# Reading an antibody interface with a histidine kinase

The target is a histidine kinase from Enterobacteriaceae, possibly a single domain of it.

Target sequence: MHSATSEEQLNEYFGQSAQTFEAERLFIHELSASLRSNQIEVTNKNLILAVIRLLETEEDVVKLDVYRSALERIVQQTPDDL

Starting antibody Fv, numbered sequentially along each chain: VH: QVQLVQSGAEVKKPGSSVKVSCKASGGSFSYYQISWVRQAPGQGLEWMGSIYPVDGSTNYAQKFQGRVTITADESTSTAYMELSSLRSEDTAVYYCARLSRFGFNHWGQGTLVTVSS VL: DIQMTQSPSSVSASVGDRVTITCRASQGVYSYLNWYQQKPGKAPKLLIYAASSLQSGVPSRFSGSGSGTDFTLTISSLQPEDFATYYCQQNLKGSTFGQGTKVEIK

Co-folded model of the target and the binder:
């Protein structure tokens, strides 16, 4: 028997709307462009490091929500280096 | 599934330091926030601080600023918490926990640290 | 630091009772509010994250509600395995736990 709990949690985890995914994708796109302009290779590790730095200084909760959502998504796609 | 395994119980004298380890196995380590939470006998949970192992960035609760040091070793998938200038009030079970999905969904088994003269 | 205040400190209840635990933050935390269950001698277990999202494997009799500063955990029909201590936790700025609410047999 398939549980509705897994699907409910996935929907709640990333919020409820396609707009949440769109903001997340736009943020990752803009962050990637920023890395390139600073001559930093665009890798999942470098994206993660950049987001962690942003989390340390950001006070706008709307921005923090986008950063945390993006971080979780990137980290889930990134195996440890071992 | 990830497992967090902590070092064994310790008995310490006032004024000394303790260092507790937390080894991650069966899952990812470097990119997840690791936190330390303690619980004195009969008391509630108290967050002490956190680290992102990938870059070593830390965040400490104000109460522990200056006494706690949290570190991580990516090569051994192990986080450490060191608490200095121990007092009897620091007697507690110390937990490590990994942040995922906005909450601490993986916890170590806890390490009892007893501070007595 | 953001302070978290739980109420009540303890609840004496019977199997089948509806139990409600509240948590108030000293400043707004949006939905960055989690609930944990802890039994004696065990590590805490995540029940609810993001104010209202049920963690995988947690029975549906547990629910969370609220946003901003005022949050509620509800157990719709208390079961024998639910006698434990419950903690709220904000995770917006660092982390802070409430002082706990012990749910015990009447």
């Amino acid at each position: 028997m398939h549980s509705a709990t897994s699907e409910e949690q996935l929907n709640e985890y990333f919020g409820q709307s396609a707009q949440t995914f769109e903001a997340e994708r736009l943020f990752i796109h803009e962050l990637s462009a920023s890395l390139r302009s600073n001559q930093i290779e665009v890798t999942n590790k470098n994206l993660i490091l950049a987001v962690i730095r942003l989390l340390e200084t950001e006070e706008d909760v709307v921005k923090l929500d986008v950063y945390r959502s993006a971080l979780e998504r990137i980290v889930q796609q990134t195996p440890d280096d071992l | 599934q990830v497992q967090l395994v902590q070092s064994g119980a310790e008995v310490k004298k006032p004024g000394s330091s303790v260092k507790v380890s937390c080894k991650a196995s069966g899952g990812s380590f470097s990119y997840y926030q690791i936190s330390w939470v303690r619980q004195a006998p009969g008391q509630g949970l108290e967050w002490m601080g956190s680290i992102y192992p990938v870059d070593g960035s830390t965040n400490y609760a104000q109460k522990f600023q200056g006494r706690v040091t949290i570190t991580a070793d990516e090569s051994t998938s192990t986080a450490y918490m060191e608490l200095s200038s121990l007092r009897s009030e620091d007697t507690a079970v110390y937990y490590c926990a990994r942040l995922s999905r906005f909450g601490f969904n993986h916890w170590g088994q806890g390490t009892l640290v007893t501070v007595s003269s | 630091d953001i302070q978290m205040t739980q109420s009540p400190s303890s609840v004496s209840a019977s199997v089948g009772d509806r139990v409600t635990i509240t948590c108030r933050a000293s400043q707004g935390v949006y939905s960055y509010l989690n609930w944990y269950q802890q039994k004696p001698g065990k590590a805490p277990k995540l029940l609810i994250y993001a104010a209202s999202s049920l963690q995988s494997g947690v029975p549906s009799r547990f629910s969370g509600s609220g946003s901003g500063t005022d949050f509620t955990l509800t157990i719709s029909s208390l079961q024998p395995e639910d006698f434990a201590t419950y903690y709220c936790q904000q995770n917006l700025k660092g982390s802070t736990f409430g002082q706990g609410t012990k749910v015990e047999i009447k």

All structures here are predicted, and every effect reflects computed scoring of the interface rather than measurement.

## Around target Arg68 and Leu71

VH Phe102 rests against target Arg68, and VL Leu92 hydrogen-bonds to that arginine through its backbone. What happens with glutamine in place of Phe102 and glycine in place of Leu92?

Result: The design scores far below the start, and no reliable complex emerges. Lost aromatic packing or a floppier loop could be responsible, but the two mutations cannot be separated.

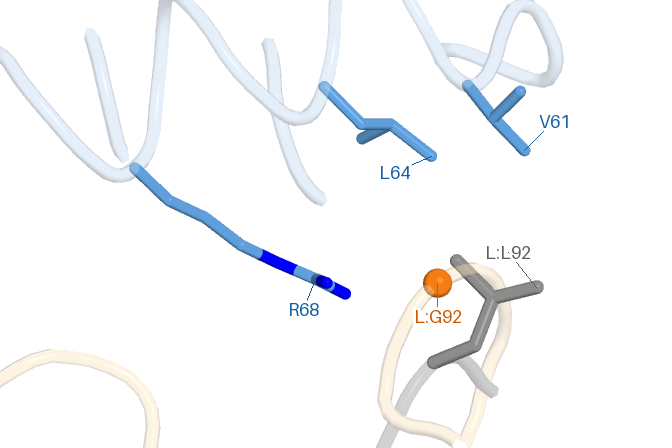
Glycine in place of VL Leu92 near target Val61, Leu64 and Arg68, with the old side chain gray, the new residue orange and the target blue. In every panel, a dashed line is a polar contact in that particular model; some don't hold up in repeat predictions, and the text doesn't count them.

The backbone of VL Asn91 also bonds to target Arg68. Does aspartate in place of Asn91 suit this positive neighbor?

Result: The mutation is predicted to be deleterious. The bond persists and VL Lys93 gains a salt bridge to target Glu59, but VH Tyr52 leaves target Leu71. Aspartate forms no salt bridge itself, so its charge may go uncompensated.

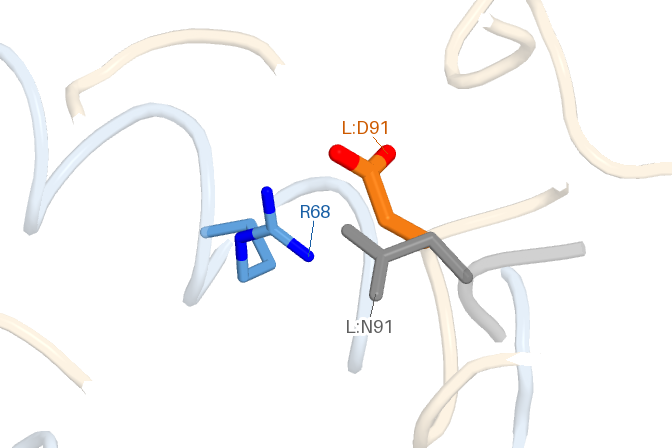
Aspartate in place of VL Asn91, beside target Arg68.

VH Tyr52 lies against target Ile52 and Leu71. What about methionine in place of Tyr52, together with glutamate in place of VL Leu92, the backbone partner of target Arg68?

Result: This pair scores far below the start, with no dependable pose. Losing the ring, adding the charge, or both may be costly.

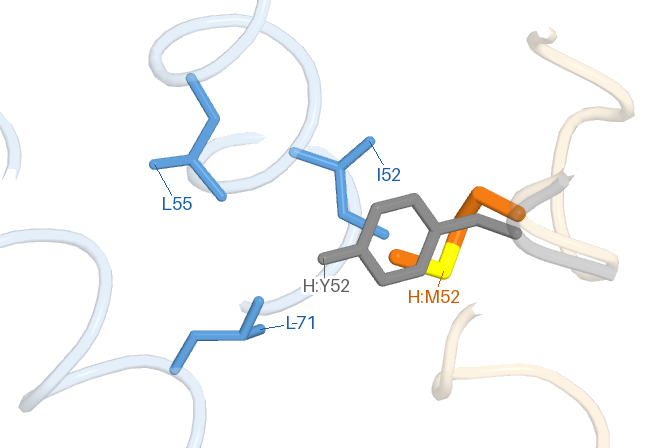
Methionine in place of VH Tyr52, overlaid on the earlier pose with target Ile52, Leu55 and Leu71.

## From target Glu72 to Asp81

VH Tyr32 leans on target Val75. Can leucine in place of Tyr32 do the same job?

Result: Leucine scores below the starting tyrosine. It only grazes Val75, and the binder shifts, although VL Lys93 gains a salt bridge to target Glu59. Leucine may lack the necessary reach or polar tip.

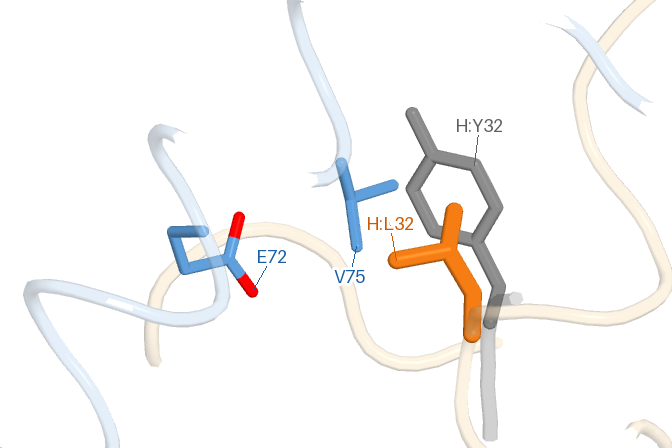
Leucine in place of VH Tyr32, near target Glu72 and Val75.

VH Arg101 only brushes target Glu72. What follows from glycine in place of Arg101?

Result: The predicted effect is strongly deleterious, and the pose becomes uncertain. So faint a contact does not explain this; perhaps glycine loosens CDR-H3.

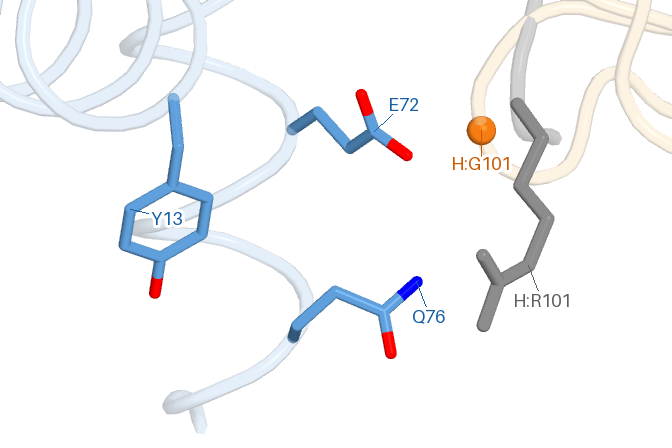
Glycine in place of VH Arg101, with target Tyr13, Glu72 and Gln76.

VH Phe29 makes marginal contact with target Asp80. How does leucine in place of Phe29 fare?

Result: It scores below the start. Leucine has no stable target contact, the pose moves, and VH Tyr52 loses target Leu71. The phenylalanine may support CDR-H1 from within.

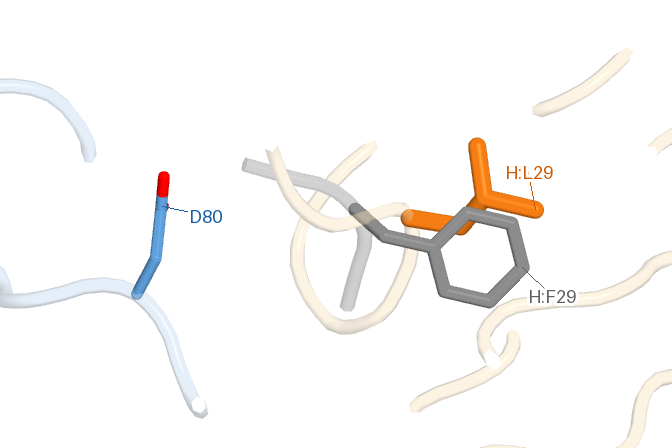
Leucine in place of VH Phe29, near target Asp80.

VH Tyr31 nestles among target Lys45, Ile48, Val75 and Thr78 and hydrogen-bonds to Asp81. What does histidine in place of Tyr31 do?

Result: Histidine is predicted to be strongly deleterious, leaving no convincing complex. Its smaller, more polar ring probably cannot both fill this site and reach Asp81.

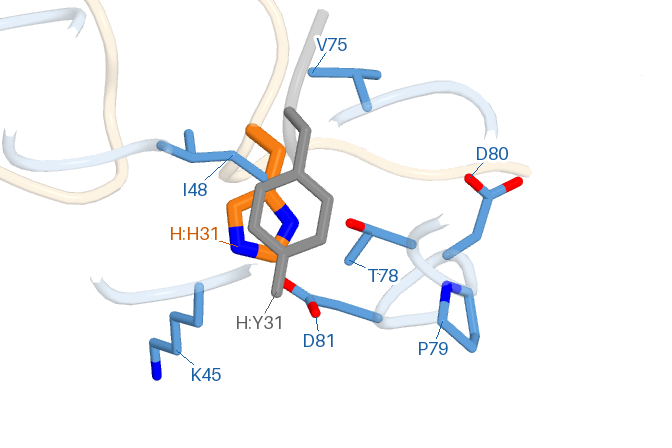
Histidine in place of VH Tyr31, among target Lys45, Ile48, Val75, Thr78 and Asp81.

## The VL side

VL Leu92 holds target Arg68 through its backbone. Does tyrosine in place of Leu92 make a difference?

Result: The design scores below the start. The hydrogen bond survives but the binder repositions, possibly to accommodate the bulkier ring.

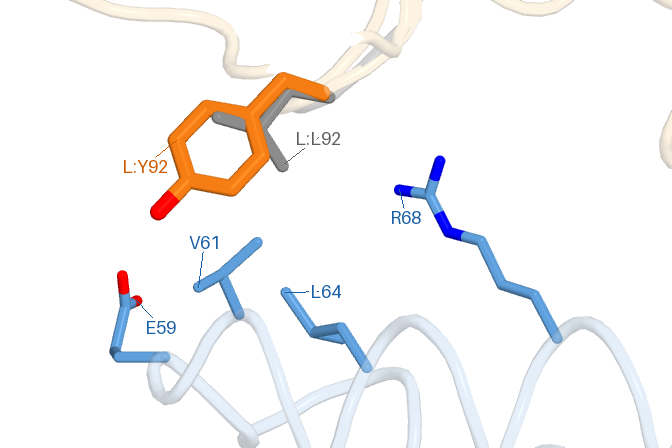
Tyrosine in place of VL Leu92, with the old binder overlaid on the new pose near target Glu59, Val61, Leu64 and Arg68.

VL Tyr49, in the framework, has no consistent target contact. What comes of asparagine in place of Tyr49?

Result: The mutation is predicted to be neutral and is not kept. VH Ser30 gains a backbone bond to target Asp80, while VL Tyr32 trades packing on target Asp65 for Val61. Position 49 probably contributes little directly.

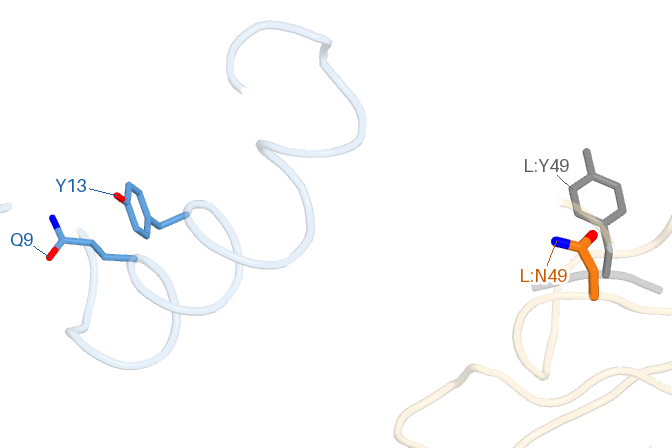
Asparagine in place of VL Tyr49, with target Gln9 and Tyr13.

VL Tyr30 sits against target Val61. How does threonine in place of Tyr30 compare?

Result: It scores about level with the start, which remains the best design so far. Threonine still meets Val61, suggesting that this contact needs no large ring.

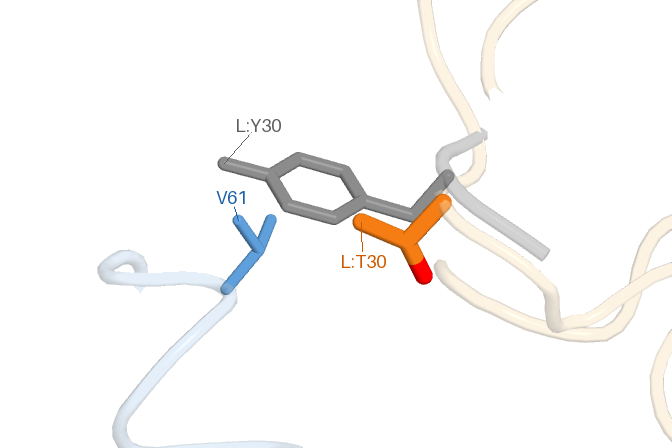
Threonine in place of VL Tyr30, beside target Val61.

## CDR-H1 and the target loop at Asp80

VH Ser28 touches target Asp80. What happens with tyrosine in place of Ser28?

Result: This design scores above the start and becomes the best design so far. Tyrosine packs against target Pro79, and the backbones of VH Gly27 and Ser30 gain hydrogen bonds to Asp80. A better-seated loop may outweigh the losses: VH Tyr52 packing on target Leu71, VH Ser57 bonding to target Glu56, and VL Tyr32 packing on target Asp65.

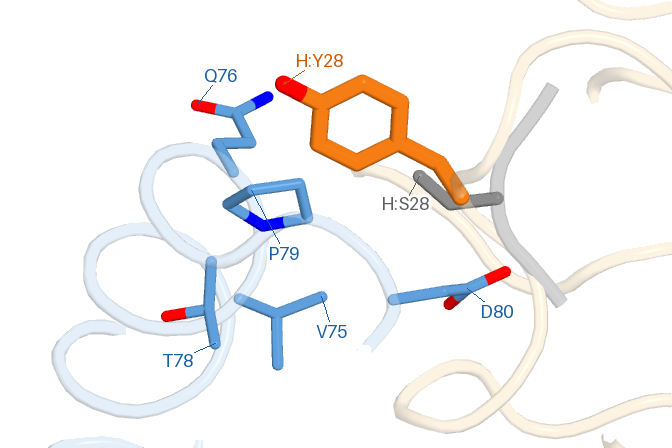
Tyrosine in place of VH Ser28, near target Thr78, Pro79 and Asp80.

VH Ser30 now bonds to target Asp80 through its backbone. What about phenylalanine in place of Ser30?

Result: The mutation is predicted to be beneficial and is carried forward. Phenylalanine keeps the bond and adds packing on Asp80. VH Tyr31 recovers its bond to target Asp81, and VH Arg101 settles against target Glu72. The closer fit plausibly offsets VH Glu74 approaching the similarly charged target Asp81.

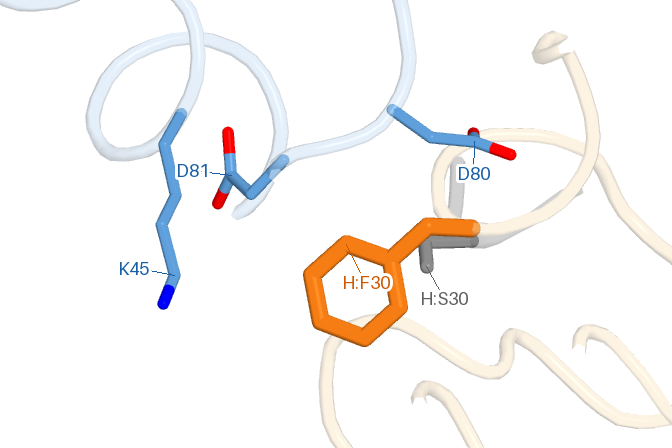
Phenylalanine in place of VH Ser30, with target Lys45, Asp80 and Asp81.

## CDR-H3 and the target helices

VH Phe102 rests on target Arg68, while VH Gly103 has no regular partner. What do tryptophan in place of Phe102 and valine in place of Gly103 do?

Result: Together they score above the best design so far, and both are kept. Tryptophan spans target Leu55, Arg68 and Leu71 and hydrogen-bonds to the Arg68 backbone. VH Asp55 gains a salt bridge to target Arg53, and VL Tyr30 bonds to the backbone of target Glu59, while VL Leu92 loses its Arg68 bond. The broad indole with its NH donor seems well suited, but valine, though making no lasting contact, could help shape the loop. Neither earns sole credit.

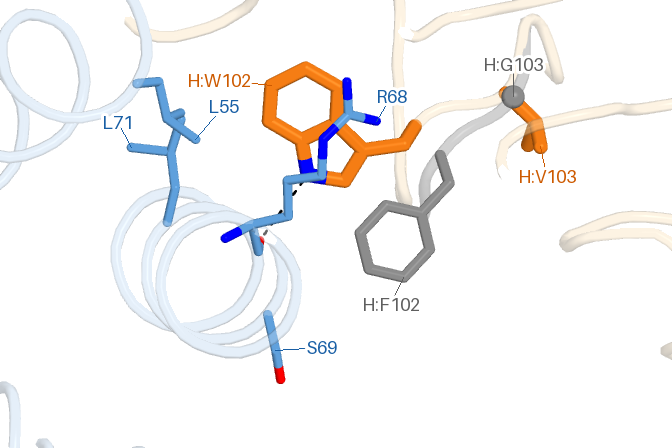
Tryptophan in place of VH Phe102 and valine in place of VH Gly103, near target Leu55, Arg68, Ser69 and Leu71.

## The VH loops along target Asp80, Val75 and Arg68

VH Gly27 and target Asp80 share a backbone-to-backbone hydrogen bond. How does aspartate in place of Gly27 fare?

Result: It scores far below the best design so far and yields no trustworthy pose. A side chain here may crowd or distort the loop, and its charge may repel Asp80.

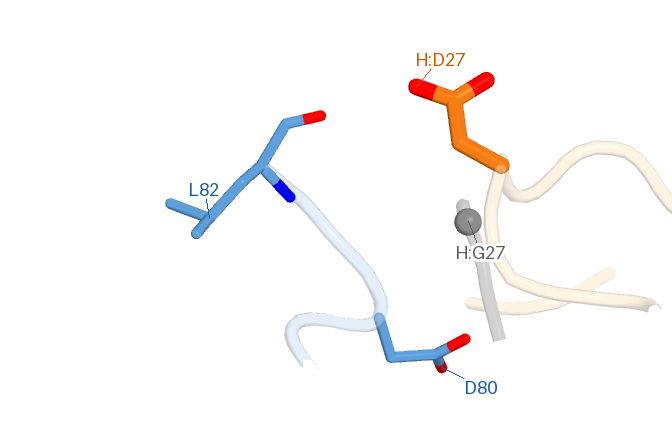
Aspartate in place of VH Gly27, near target Asp80 and Leu82.

Next door, VH Tyr28 now covers target Thr78 and Pro79. What about aspartate in place of Tyr28?

Result: The predicted effect is neutral, and tyrosine stays. Despite their like charges, aspartate packs against target Asp80 and bonds to its backbone. VH Gly27 loses its bond, while VL Tyr30 reaches target Leu64. The new contacts apparently compensate, so this position need not be aromatic.

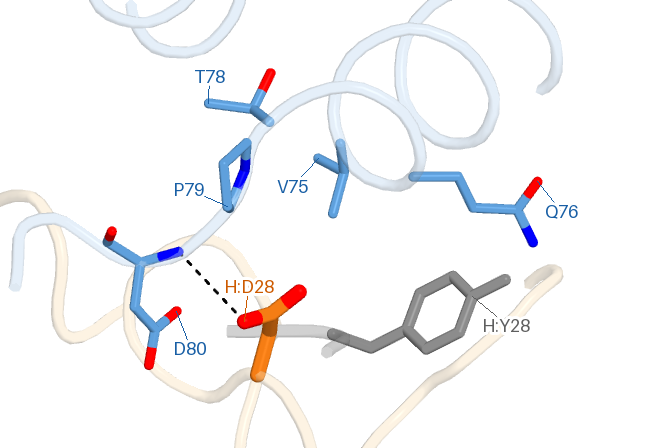
Aspartate in place of VH Tyr28, with target Thr78, Pro79 and Asp80.

VH Tyr32 still leans on target Val75. What does phenylalanine in place of Tyr32 change?

Result: The mutation is predicted to be strongly deleterious, even though the Val75 contact remains. The contacts offer no explanation. Both replacements tried here lack the hydroxyl, which suggests that it matters.

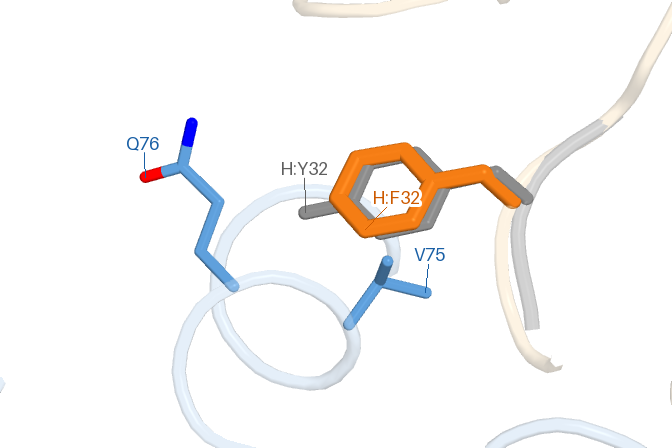
Phenylalanine in place of VH Tyr32, beside target Val75 and Gln76.

VH Asp55 touches target Leu49 and pairs with Arg53, while VH Trp102 covers target Leu55, Arg68 and Leu71. What follows from tyrosine in place of Asp55 and glutamate in place of Trp102?

Result: The pair scores far below the best design so far, with no credible pose. Losing the salt bridge may hurt, as may exchanging the indole for a charge beside leucines; their shares are unknown.

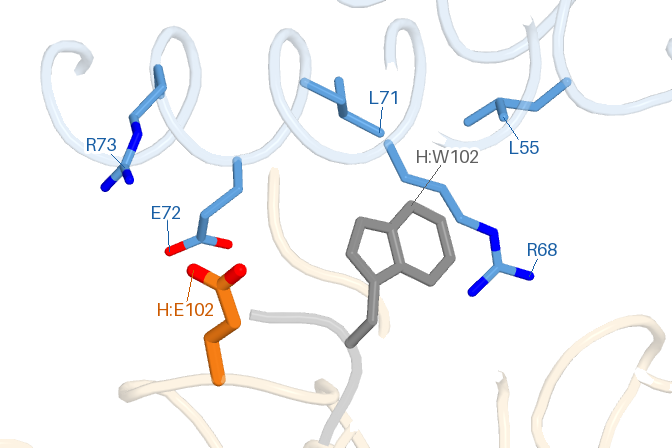
Glutamate in place of VH Trp102, overlaid on the earlier pose with target Leu55, Arg68, Leu71 and Glu72.

## What this target wants

The best design overall scores far above the start and has a confidently predicted interface. Its mutations are all in VH: tyrosine in place of Ser28, phenylalanine in place of Ser30, tryptophan in place of Phe102 and valine in place of Gly103.

Final sequence: VH: QVQLVQSGAEVKKPGSSVKVSCKASGGYFFYYQISWVRQAPGQGLEWMGSIYPVDGSTNYAQKFQGRVTITADESTSTAYMELSSLRSEDTAVYYCARLSRWVFNHWGQGTLVTVSS VL: DIQMTQSPSSVSASVGDRVTITCRASQGVYSYLNWYQQKPGKAPKLLIYAASSLQSGVPSRFSGSGSGTDFTLTISSLQPEDFATYYCQQNLKGSTFGQGTKVEIK

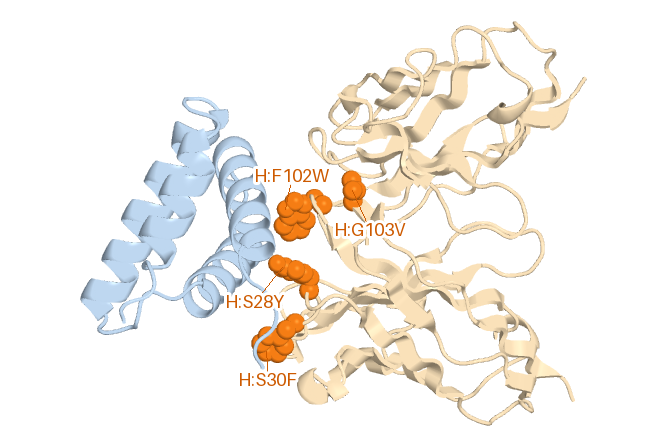
The whole final complex, with the target pale blue, the binder pale orange and side chains that differ from the start as orange spheres.

The predictions favor a CDR-H1 whose backbone hydrogen-bonds to target Asp80, with glycine at VH 27 and phenylalanines at VH 29 and 30. They favor tyrosines at VH 31 and 32 around target Val75, while VH 28 accepts tyrosine or aspartate.

On the target helices, they favor VH Trp102, accompanied by Val103, over target Leu55, Arg68 and Leu71. Support comes from VH Arg101 against target Glu72, VH Tyr52 against target Ile52, and acidic VH Asp55 opposite target Arg53. VL Tyr32 and Asn91 hold the region of target Asp65 and Arg68, whereas VL 30 and 49 tolerate smaller polar residues.

The predictions argue against shrinking VH Phe29, Tyr31 or Arg101, removing the hydroxyl of VH Tyr32, placing aspartate at VH 27 or VL 91, and putting tyrosine at VL 92. Glutamine and glutamate at VH 102 also look unfavorable, though each appears only alongside another mutation.